Biochemist: The target is 2-iminobutanoate/2-iminopropanoate deaminase, and the binder is a nanobody.

Target sequence: MKSILEVGNLKSNGHYAFATIHQNTVYVSGQFAINPETREKEFGPIEEETLQALKNVEMIVEAAGSKKEKILRMTLYISDIELWDKVDAVYTEFFGEHQPARTVVPTNELHFGFKIEIDAISYI

Starting nanobody: EVQLVESGGGLVQPGGSLTLSCAASGFKVSFYSLAWYRQAPGKKRELVAGISFTGRLKYMDSVKGRFTISRDNAKNSVYLQMNSLRAEDTAVYYCARVYALMKKGYKADHWGQGTLVTVSS

Modelled complex:
């Protein structure tokens, strides 16, 4: 098993990897809207948080030798069900014709007060 | 506060060219879909050209090959290059921020005040 502990300017600061890799399968930890260049938390409208979190997932799968079109599974945790339509609009535009298996789960408050957290599974 | 400010409209002869500009503030254009709409007298406002945050393009059929939408993230601006202008292109042109541009149910959530383009001899 391989682990990705650093990606872009980010280093894991907790008991987790950004991704683990086993048998050509990539398991991506939940991503928030953290700017991978500045390392700052980019709180904002749900559209902006969604796009940044998706970009962070993409950056991690690419670092693992995968790519967006090889994402098999997406799980999206949203802090309020009312965010669904805007999240779906950004998600659909981001993936275009690629349609991963997907679950969208409304939760209570997410860590740090983000509105969305996204994990993924991809293959190499 | 989200603002969209259009400029570059004016009077032009048929076959001429204009460049419209839309300066955005209060949000980053790289995160959103942007579009140009137009409204001729007595007609409904209609989408002319759009650009999604991934760079996908949408044009109404009558302007394809004549108009080009583009985005400059560093200037936080969107442009419409209009070539081979025709009398039927006469309208007020609006810059808009659009949600779900590439889906059937796309909606503009913010509008500029508009800039007038008149194509006549």
């Amino acid at each position: 098993m391989k682990s990705i502990l650093e990606v872009g300017n980010l280093k894991s600061n907790g008991h987790y990897a950004f991704a683990t890799i086993h048998q050509n399968t990539v398991y991506v930890s939940g991503q928030f809207a953290i700017n991978p260049e500045t390392r700052e938390k980019e709180f904002g409208p749900i559209e902006e948080e969604t796009l940044q979190a998706l970009k962070n997932v993409e950056m991690i799968v690419e670092a693992a030798g995968s790519k967006k079109e090889k994402i098999l599974r997406m799980t999206l945790y949203i802090s309020d069900i009312e965010l669904w339509d805007k999240v779906d609009a950004v998600y659909t535009e981001f993936f275009g014709e690629h349609q991963p298996a997907r679950t969208v789960v409304p939760t209570n408050e997410l860590h740090f007060g983000f509105k969305i957290e996204i994990d993924a599974i991809s293959y190499i | 506060e989200v603002q969209l400010v259009e400029s570059g409209g004016g009077l032009v002869q048929p076959g001429g060219s204009l460049t419209l500009s839309c300066a955005a503030s209060g949000f980053k254009v790289s995160f959103y879909s942007l579009a140009w709409y137009r409204q001729a007298p007595g007609k409904k406002r209609e989408l002319v050209a759009g650009i999604s945050f991934t760079g996908r393009l949408k044009y109404m059929d009558s302007v394809k090959g004549r108009f080009t939408i583009s985005r400059d993230n560093a200037k936080n601006s969107v442009y419409l290059q209009m070539n081979s202008l025709r009398a039927e292109d006469t309208a007020v042109y609006y810059c808009a921020r659009v949600y779900a541009l590439m889906k059937k149910g796309y909606k503009a959530d913010h509008w500029g005040q508009g800039t007038l383009v008149t194509v006549s001899s």

Where do they meet?

Structural biologist: On a mostly helical target surface, where Glu47, Glu48, Asp88 and Glu93 accompany the nonpolar Leu51, Ala89 and Val90. Numbering is sequential along each chain, with no antibody scheme. All structures and binding effects here come from computation rather than measurement.

Biochemist: What about asparagine in place of the binder's Val29, threonine in place of Ser52 and leucine in place of Tyr99?

Structural biologist: Val29 in CDR1 has no lasting contact, Ser52 in CDR2 hydrogen-bonds to target Glu93, and Tyr99 in CDR3 rests against target Lys86 and Ala89. This variant comes out far ahead in the prediction and becomes the baseline. Asn29 stays unengaged, Thr52 keeps the bond, and Leu99 adds target Glu47 to its contacts. Binder Lys28 now reaches target Glu42 and Glu48, and binder Phe31 reaches target Gln52. The loops may settle better, though no single mutation can be credited.

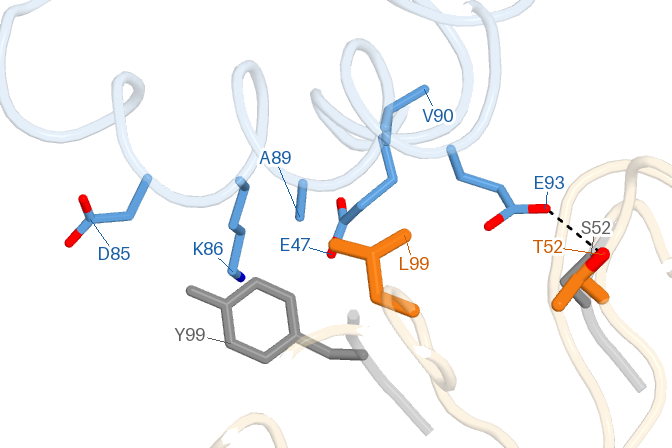
Leucine in place of Tyr99 and threonine in place of Ser52, old side chains gray and new orange, with target residues including Lys86 and Glu93 blue. The close-ups each come from a single predicted structure, whose polar contacts are dashed; the description keeps to bonds found in a majority of the models.

Biochemist: And lysine in place of Phe53, asparagine in place of Arg56 and alanine in place of Lys103?

Structural biologist: Phe53 in CDR2 nestles against target Leu51, Val90, Glu93 and Phe94. Arg56 and Lys103 form salt bridges with target Glu93 and Asp88, respectively. Predicted binding is greatly reduced, and the nanobody cannot be placed reliably. Putting charge on a nonpolar patch while removing salt bridges is probably costly.

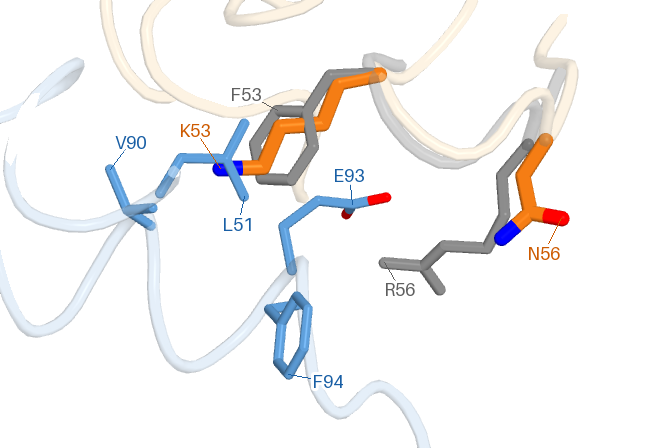
Lysine in place of Phe53 and asparagine in place of Arg56, overlaid on the baseline pose near target Leu51 and Glu93.

Biochemist: Arginine in place of Thr52, with lysine in place of Phe53?

Structural biologist: Thr52 bonds to target Glu93, while Phe53 covers that patch. The pair falls far behind in the prediction, with no dependable docking. Long cationic side chains may fit poorly despite the nearby acid.

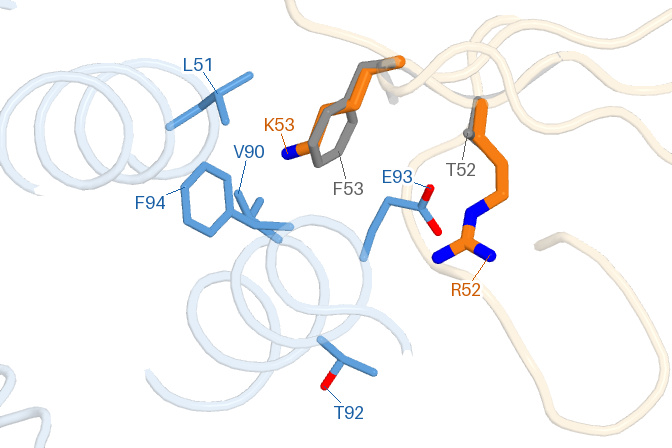
Arginine in place of Thr52 and lysine in place of Phe53, overlaid on the baseline pose near target Val90 and Glu93.

Biochemist: How about isoleucine in place of Ala100 and arginine in place of Met102?

Structural biologist: These CDR3 residues only graze target Ala89 and Glu93, respectively. Predicted binding is improved, so both mutations join the baseline. Ile100 remains marginal. Binder Arg102 hydrogen-bonds to target Thr92 and takes over binder Lys103's salt bridge to target Asp88. Those contacts plausibly outweigh repulsion from the target's own Arg102.

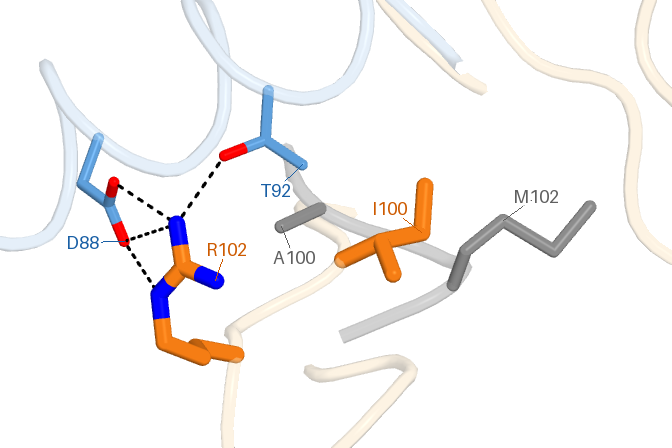
Arginine in place of Met102 and isoleucine in place of Ala100, with target Asp88 and Thr92 and the old binder overlaid on the new pose.

Biochemist: Arginine in place of Phe31 and glutamine in place of Phe53?

Structural biologist: Phe31 in CDR1 lies against target Glu48, Leu51 and Gln52, sharing the leucine with binder Phe53. Predicted binding is sharply reduced, and the arrangement is uncertain. Polar replacements probably cover the nonpolar surface poorly.

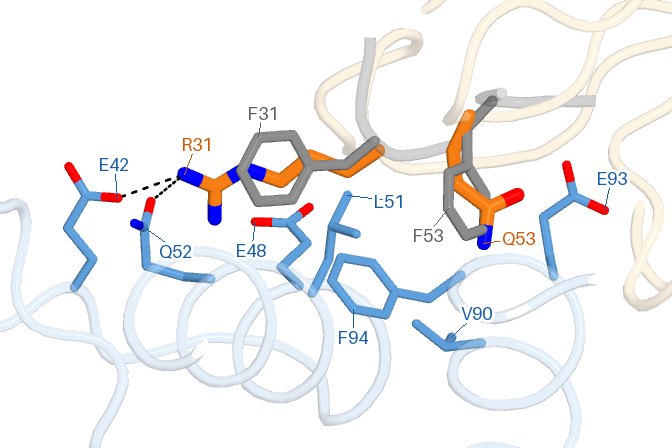
Arginine in place of Phe31 and glutamine in place of Phe53, with target Glu48, Leu51 and Val90.

Biochemist: What of leucine in place of Phe31, phenylalanine in place of Tyr32 and isoleucine in place of Thr54?

Structural biologist: Beside Phe31 on its helix, Tyr32 touches target Glu47 and hydrogen-bonds to target Glu48. Thr54 bonds to target Glu93. The prediction puts this variant far behind, without a trustworthy complex. Losing hydroxyls that face carboxylates could contribute, as could losing the Phe31 ring.

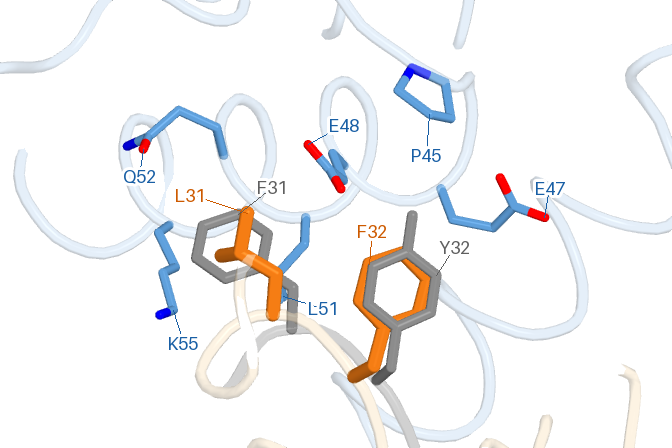
Leucine in place of Phe31 and phenylalanine in place of Tyr32, with target Glu47, Glu48 and Leu51.

Biochemist: Lysine in place of Phe53, now with asparagine in place of Thr54?

Structural biologist: Phe53 occupies the nonpolar patch, and Thr54 offers its hydroxyl to target Glu93. Predicted binding is much reduced, with no reliable placement. Every Lys53 variant so far behaves this way, suggesting the charge is unwelcome, though none isolates it.

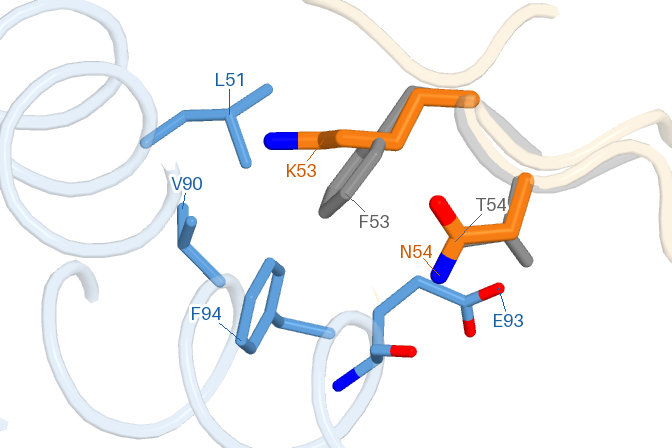
Lysine in place of Phe53 and asparagine in place of Thr54, overlaid on the baseline pose near target Glu93 and Phe94.

Biochemist: Consider histidine in place of Lys28, leucine in place of Phe53 and tryptophan in place of binder Arg102.

Structural biologist: Lys28 and Arg102 pair with target Glu42 and Asp88, respectively, and Phe53 covers the patch around target Val90. This combination lands far behind in the prediction, its position unresolved. Removing charge pairs while shrinking a hydrophobic contact is a plausible cause.

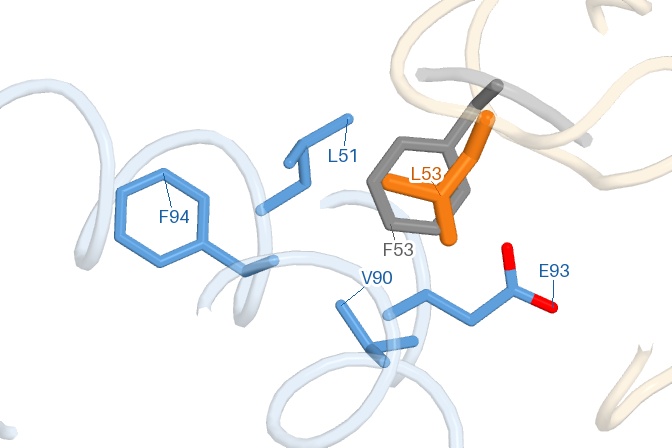
Leucine in place of Phe53, with target Leu51, Val90, Glu93 and Phe94.

Biochemist: Lysine in place of Leu101 and tyrosine in place of Asp109?

Structural biologist: In CDR3, Leu101 brushes target Asp85 and Ala89, and Asp109 sits near the similarly charged target Glu47. Predicted binding is greatly reduced. Tyr109 hydrogen-bonds to target Glu47 and meets target Lys86, while binder Lys28 and Arg102 gain backbone-mediated bonds to target Glu48 and Gly96. However, that arginine leaves target Asp88 and Thr92, which may outweigh both the new bonds and the relieved repulsion.

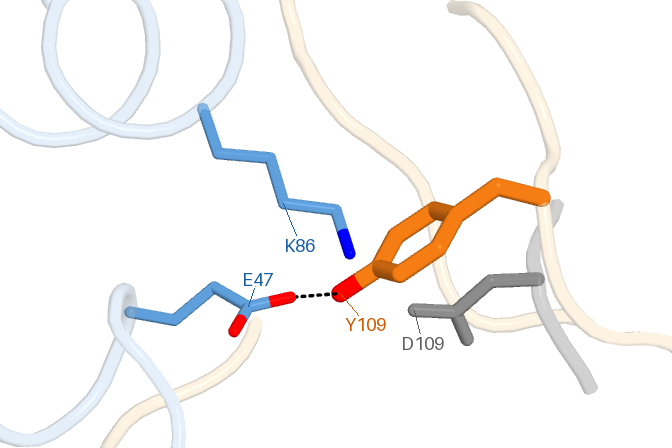
Tyrosine in place of Asp109, with target Glu47 and Lys86.

Biochemist: And lysine in place of Arg56, with phenylalanine in place of Leu99?

Structural biologist: Arg56 makes a salt bridge with target Glu93, and Leu99 contacts target Lys86 and Ala89. The variant comes out far behind in the prediction. Phe99 keeps those partners and binder Lys28 gains a backbone hydrogen bond with target Glu48, but Lys56 only skims target Glu93 and Gly96. The lost bridge is the likeliest explanation, although phenylalanine's bulk may matter.

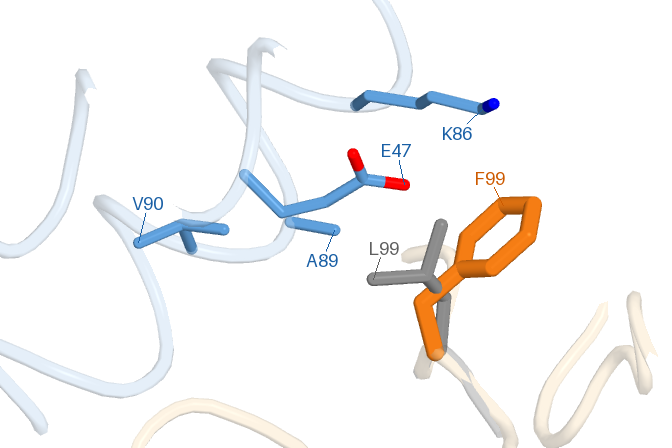
Phenylalanine in place of Leu99, with target Glu47, Lys86, Ala89 and Val90.

Biochemist: Tryptophan in place of Tyr32, tyrosine in place of Phe53 and valine in place of Thr54?

Structural biologist: Tyr32 and Thr54 bond to target Glu48 and Glu93, respectively, and Phe53 lies on the patch. Predicted binding is heavily reduced, leaving no clear docking. Keeping aromatic rings is apparently insufficient when shapes and hydroxyl positions change.

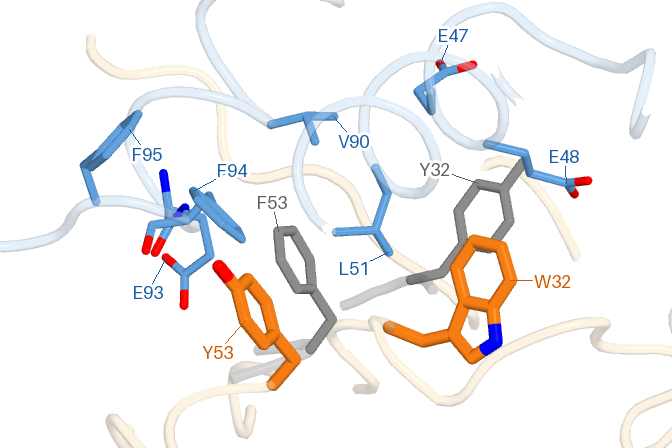
Tyrosine in place of Phe53 and tryptophan in place of Tyr32, with target Glu48, Leu51 and Phe94.

Biochemist: What happens with leucine in place of Thr52 and alanine in place of Thr54?

Structural biologist: Both threonines hydrogen-bond to target Glu93. Predicted binding is reduced. Leu52 merely touches that glutamate, but Ala54 makes a backbone hydrogen bond with it, and binder Arg56 gains packing and a bond to its backbone. These may partly offset the missing hydroxyls.

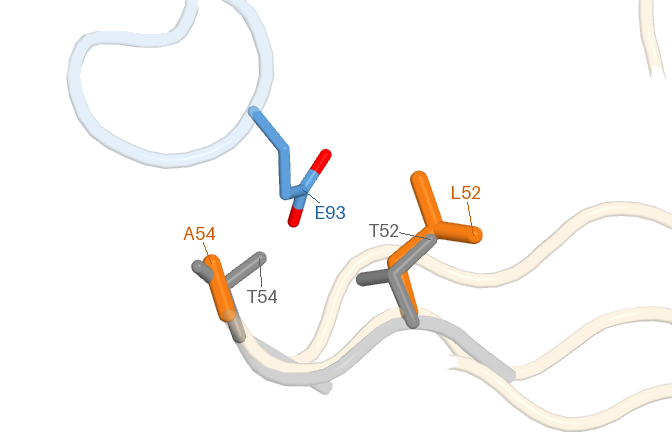
Alanine in place of Thr54 and leucine in place of Thr52, beside target Glu93.

Biochemist: Arginine in place of Tyr32, histidine in place of Thr52 and aspartate in place of Thr54?

Structural biologist: The tyrosine bonds to target Glu48, the threonines to target Glu93. In the prediction this variant ends up far behind, with no credible orientation. Aspartate probably repels target Glu93, and the other replacements may disturb hydrogen-bond geometry.

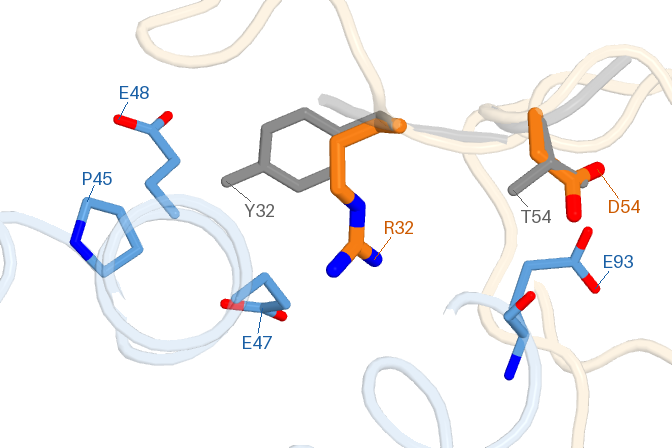
Arginine in place of Tyr32 and aspartate in place of Thr54, overlaid on the baseline pose near target Glu48 and Glu93.

Biochemist: Leucine in place of Tyr32 and valine in place of Thr52?

Structural biologist: The original residues hydrogen-bond to target Glu48 and Glu93, respectively. Predicted binding is strongly reduced, and the contacts cannot be read reliably. Neither new side chain can donate a hydrogen bond, which likely matters at both glutamates.

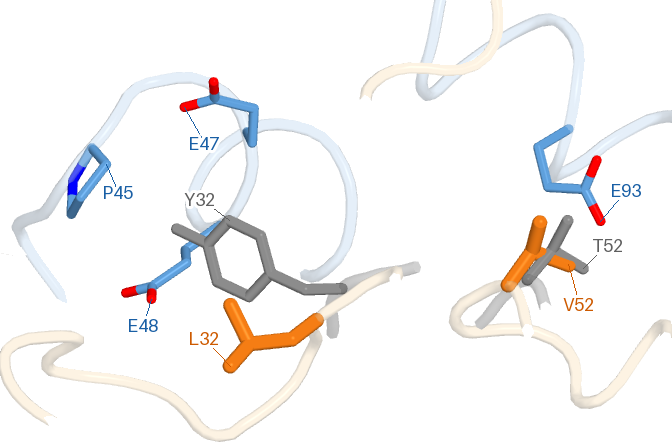
Leucine in place of Tyr32 and valine in place of Thr52, with target Glu47, Glu48 and Glu93.

Biochemist: How about valine in place of Thr52 and leucine in place of Thr54?

Structural biologist: Again, both threonines hold target Glu93. This pair comes out far behind in the prediction. Val52 touches the glutamate without bonding, and Leu54 meets target Phe94, which binder Phe53 no longer contacts. Beyond the lost hydroxyls, leucine at 54 may crowd its neighbor in a way alanine does not.

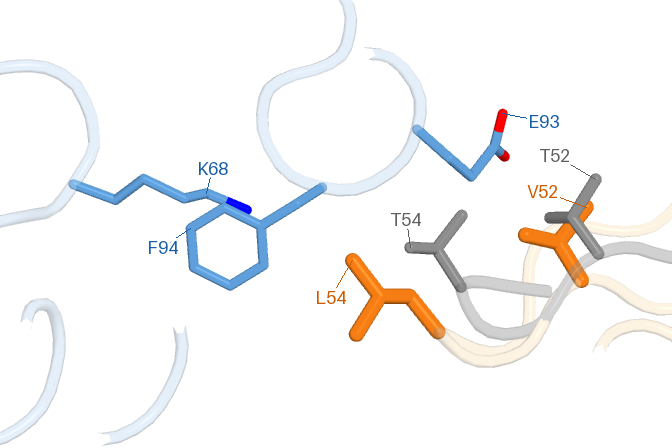
Leucine in place of Thr54 and valine in place of Thr52, with target Glu93 and Phe94.

Biochemist: Leucine in place of Phe53, tyrosine in place of Leu99 and leucine in place of Ile100?

Structural biologist: Phe53 spans the patch, Leu99 meets target Lys86 and Ala89, and Ile100 grazes that alanine. Predicted binding is greatly reduced. Leu53 misses target Val90 and Phe94, Tyr99 misses target Lys86, and Leu100 stays peripheral. Binder Phe31 also loses target Gln52. Thinner packing overall is the probable reason.

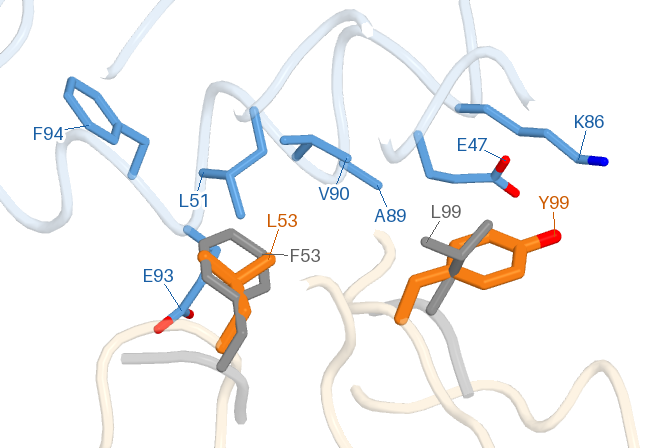
Leucine in place of Phe53 and tyrosine in place of Leu99, with target Leu51, Lys86, Ala89 and Phe94.

Biochemist: Which design is best overall?

Structural biologist: The baseline carrying Asn29, Thr52, Leu99, Ile100 and Arg102, which is far ahead of the start in the prediction.

Its sequence: EVQLVESGGGLVQPGGSLTLSCAASGFKNSFYSLAWYRQAPGKKRELVAGITFTGRLKYMDSVKGRFTISRDNAKNSVYLQMNSLRAEDTAVYYCARVLILRKKGYKADHWGQGTLVTVSS

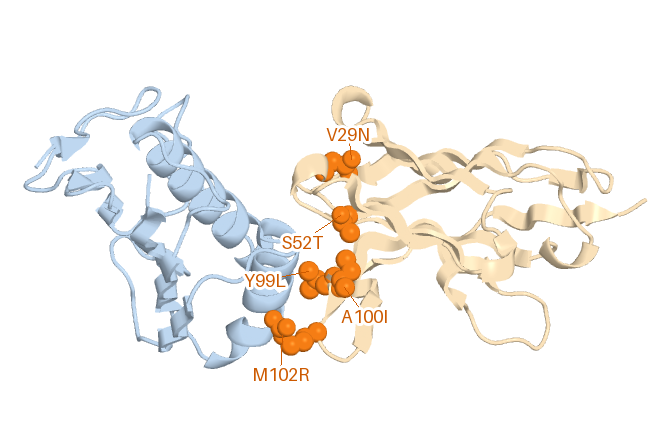
The whole final complex, target pale blue and binder pale orange, with side chains that differ from the start as orange spheres.

Biochemist: So what does this target want from a binder?

Structural biologist: The mutations come in groups, so individual preferences are inferred. The predictions favor phenylalanines at binder positions 31 and 53 over the patch around target Leu51, and leucine at 99 against target Lys86 and Ala89. They favor hydroxyls facing acids: Tyr32 for target Glu48, and compact threonines at 52 and 54 for target Glu93. Binder Lys28, Arg56 and Arg102 supply salt bridges to target Glu42, Glu93 and Asp88, respectively. The predictions disfavor polar or smaller residues at 31 and 53, nonpolar substitutes for those hydroxyls, and changes that separate either arginine from its acidic partner.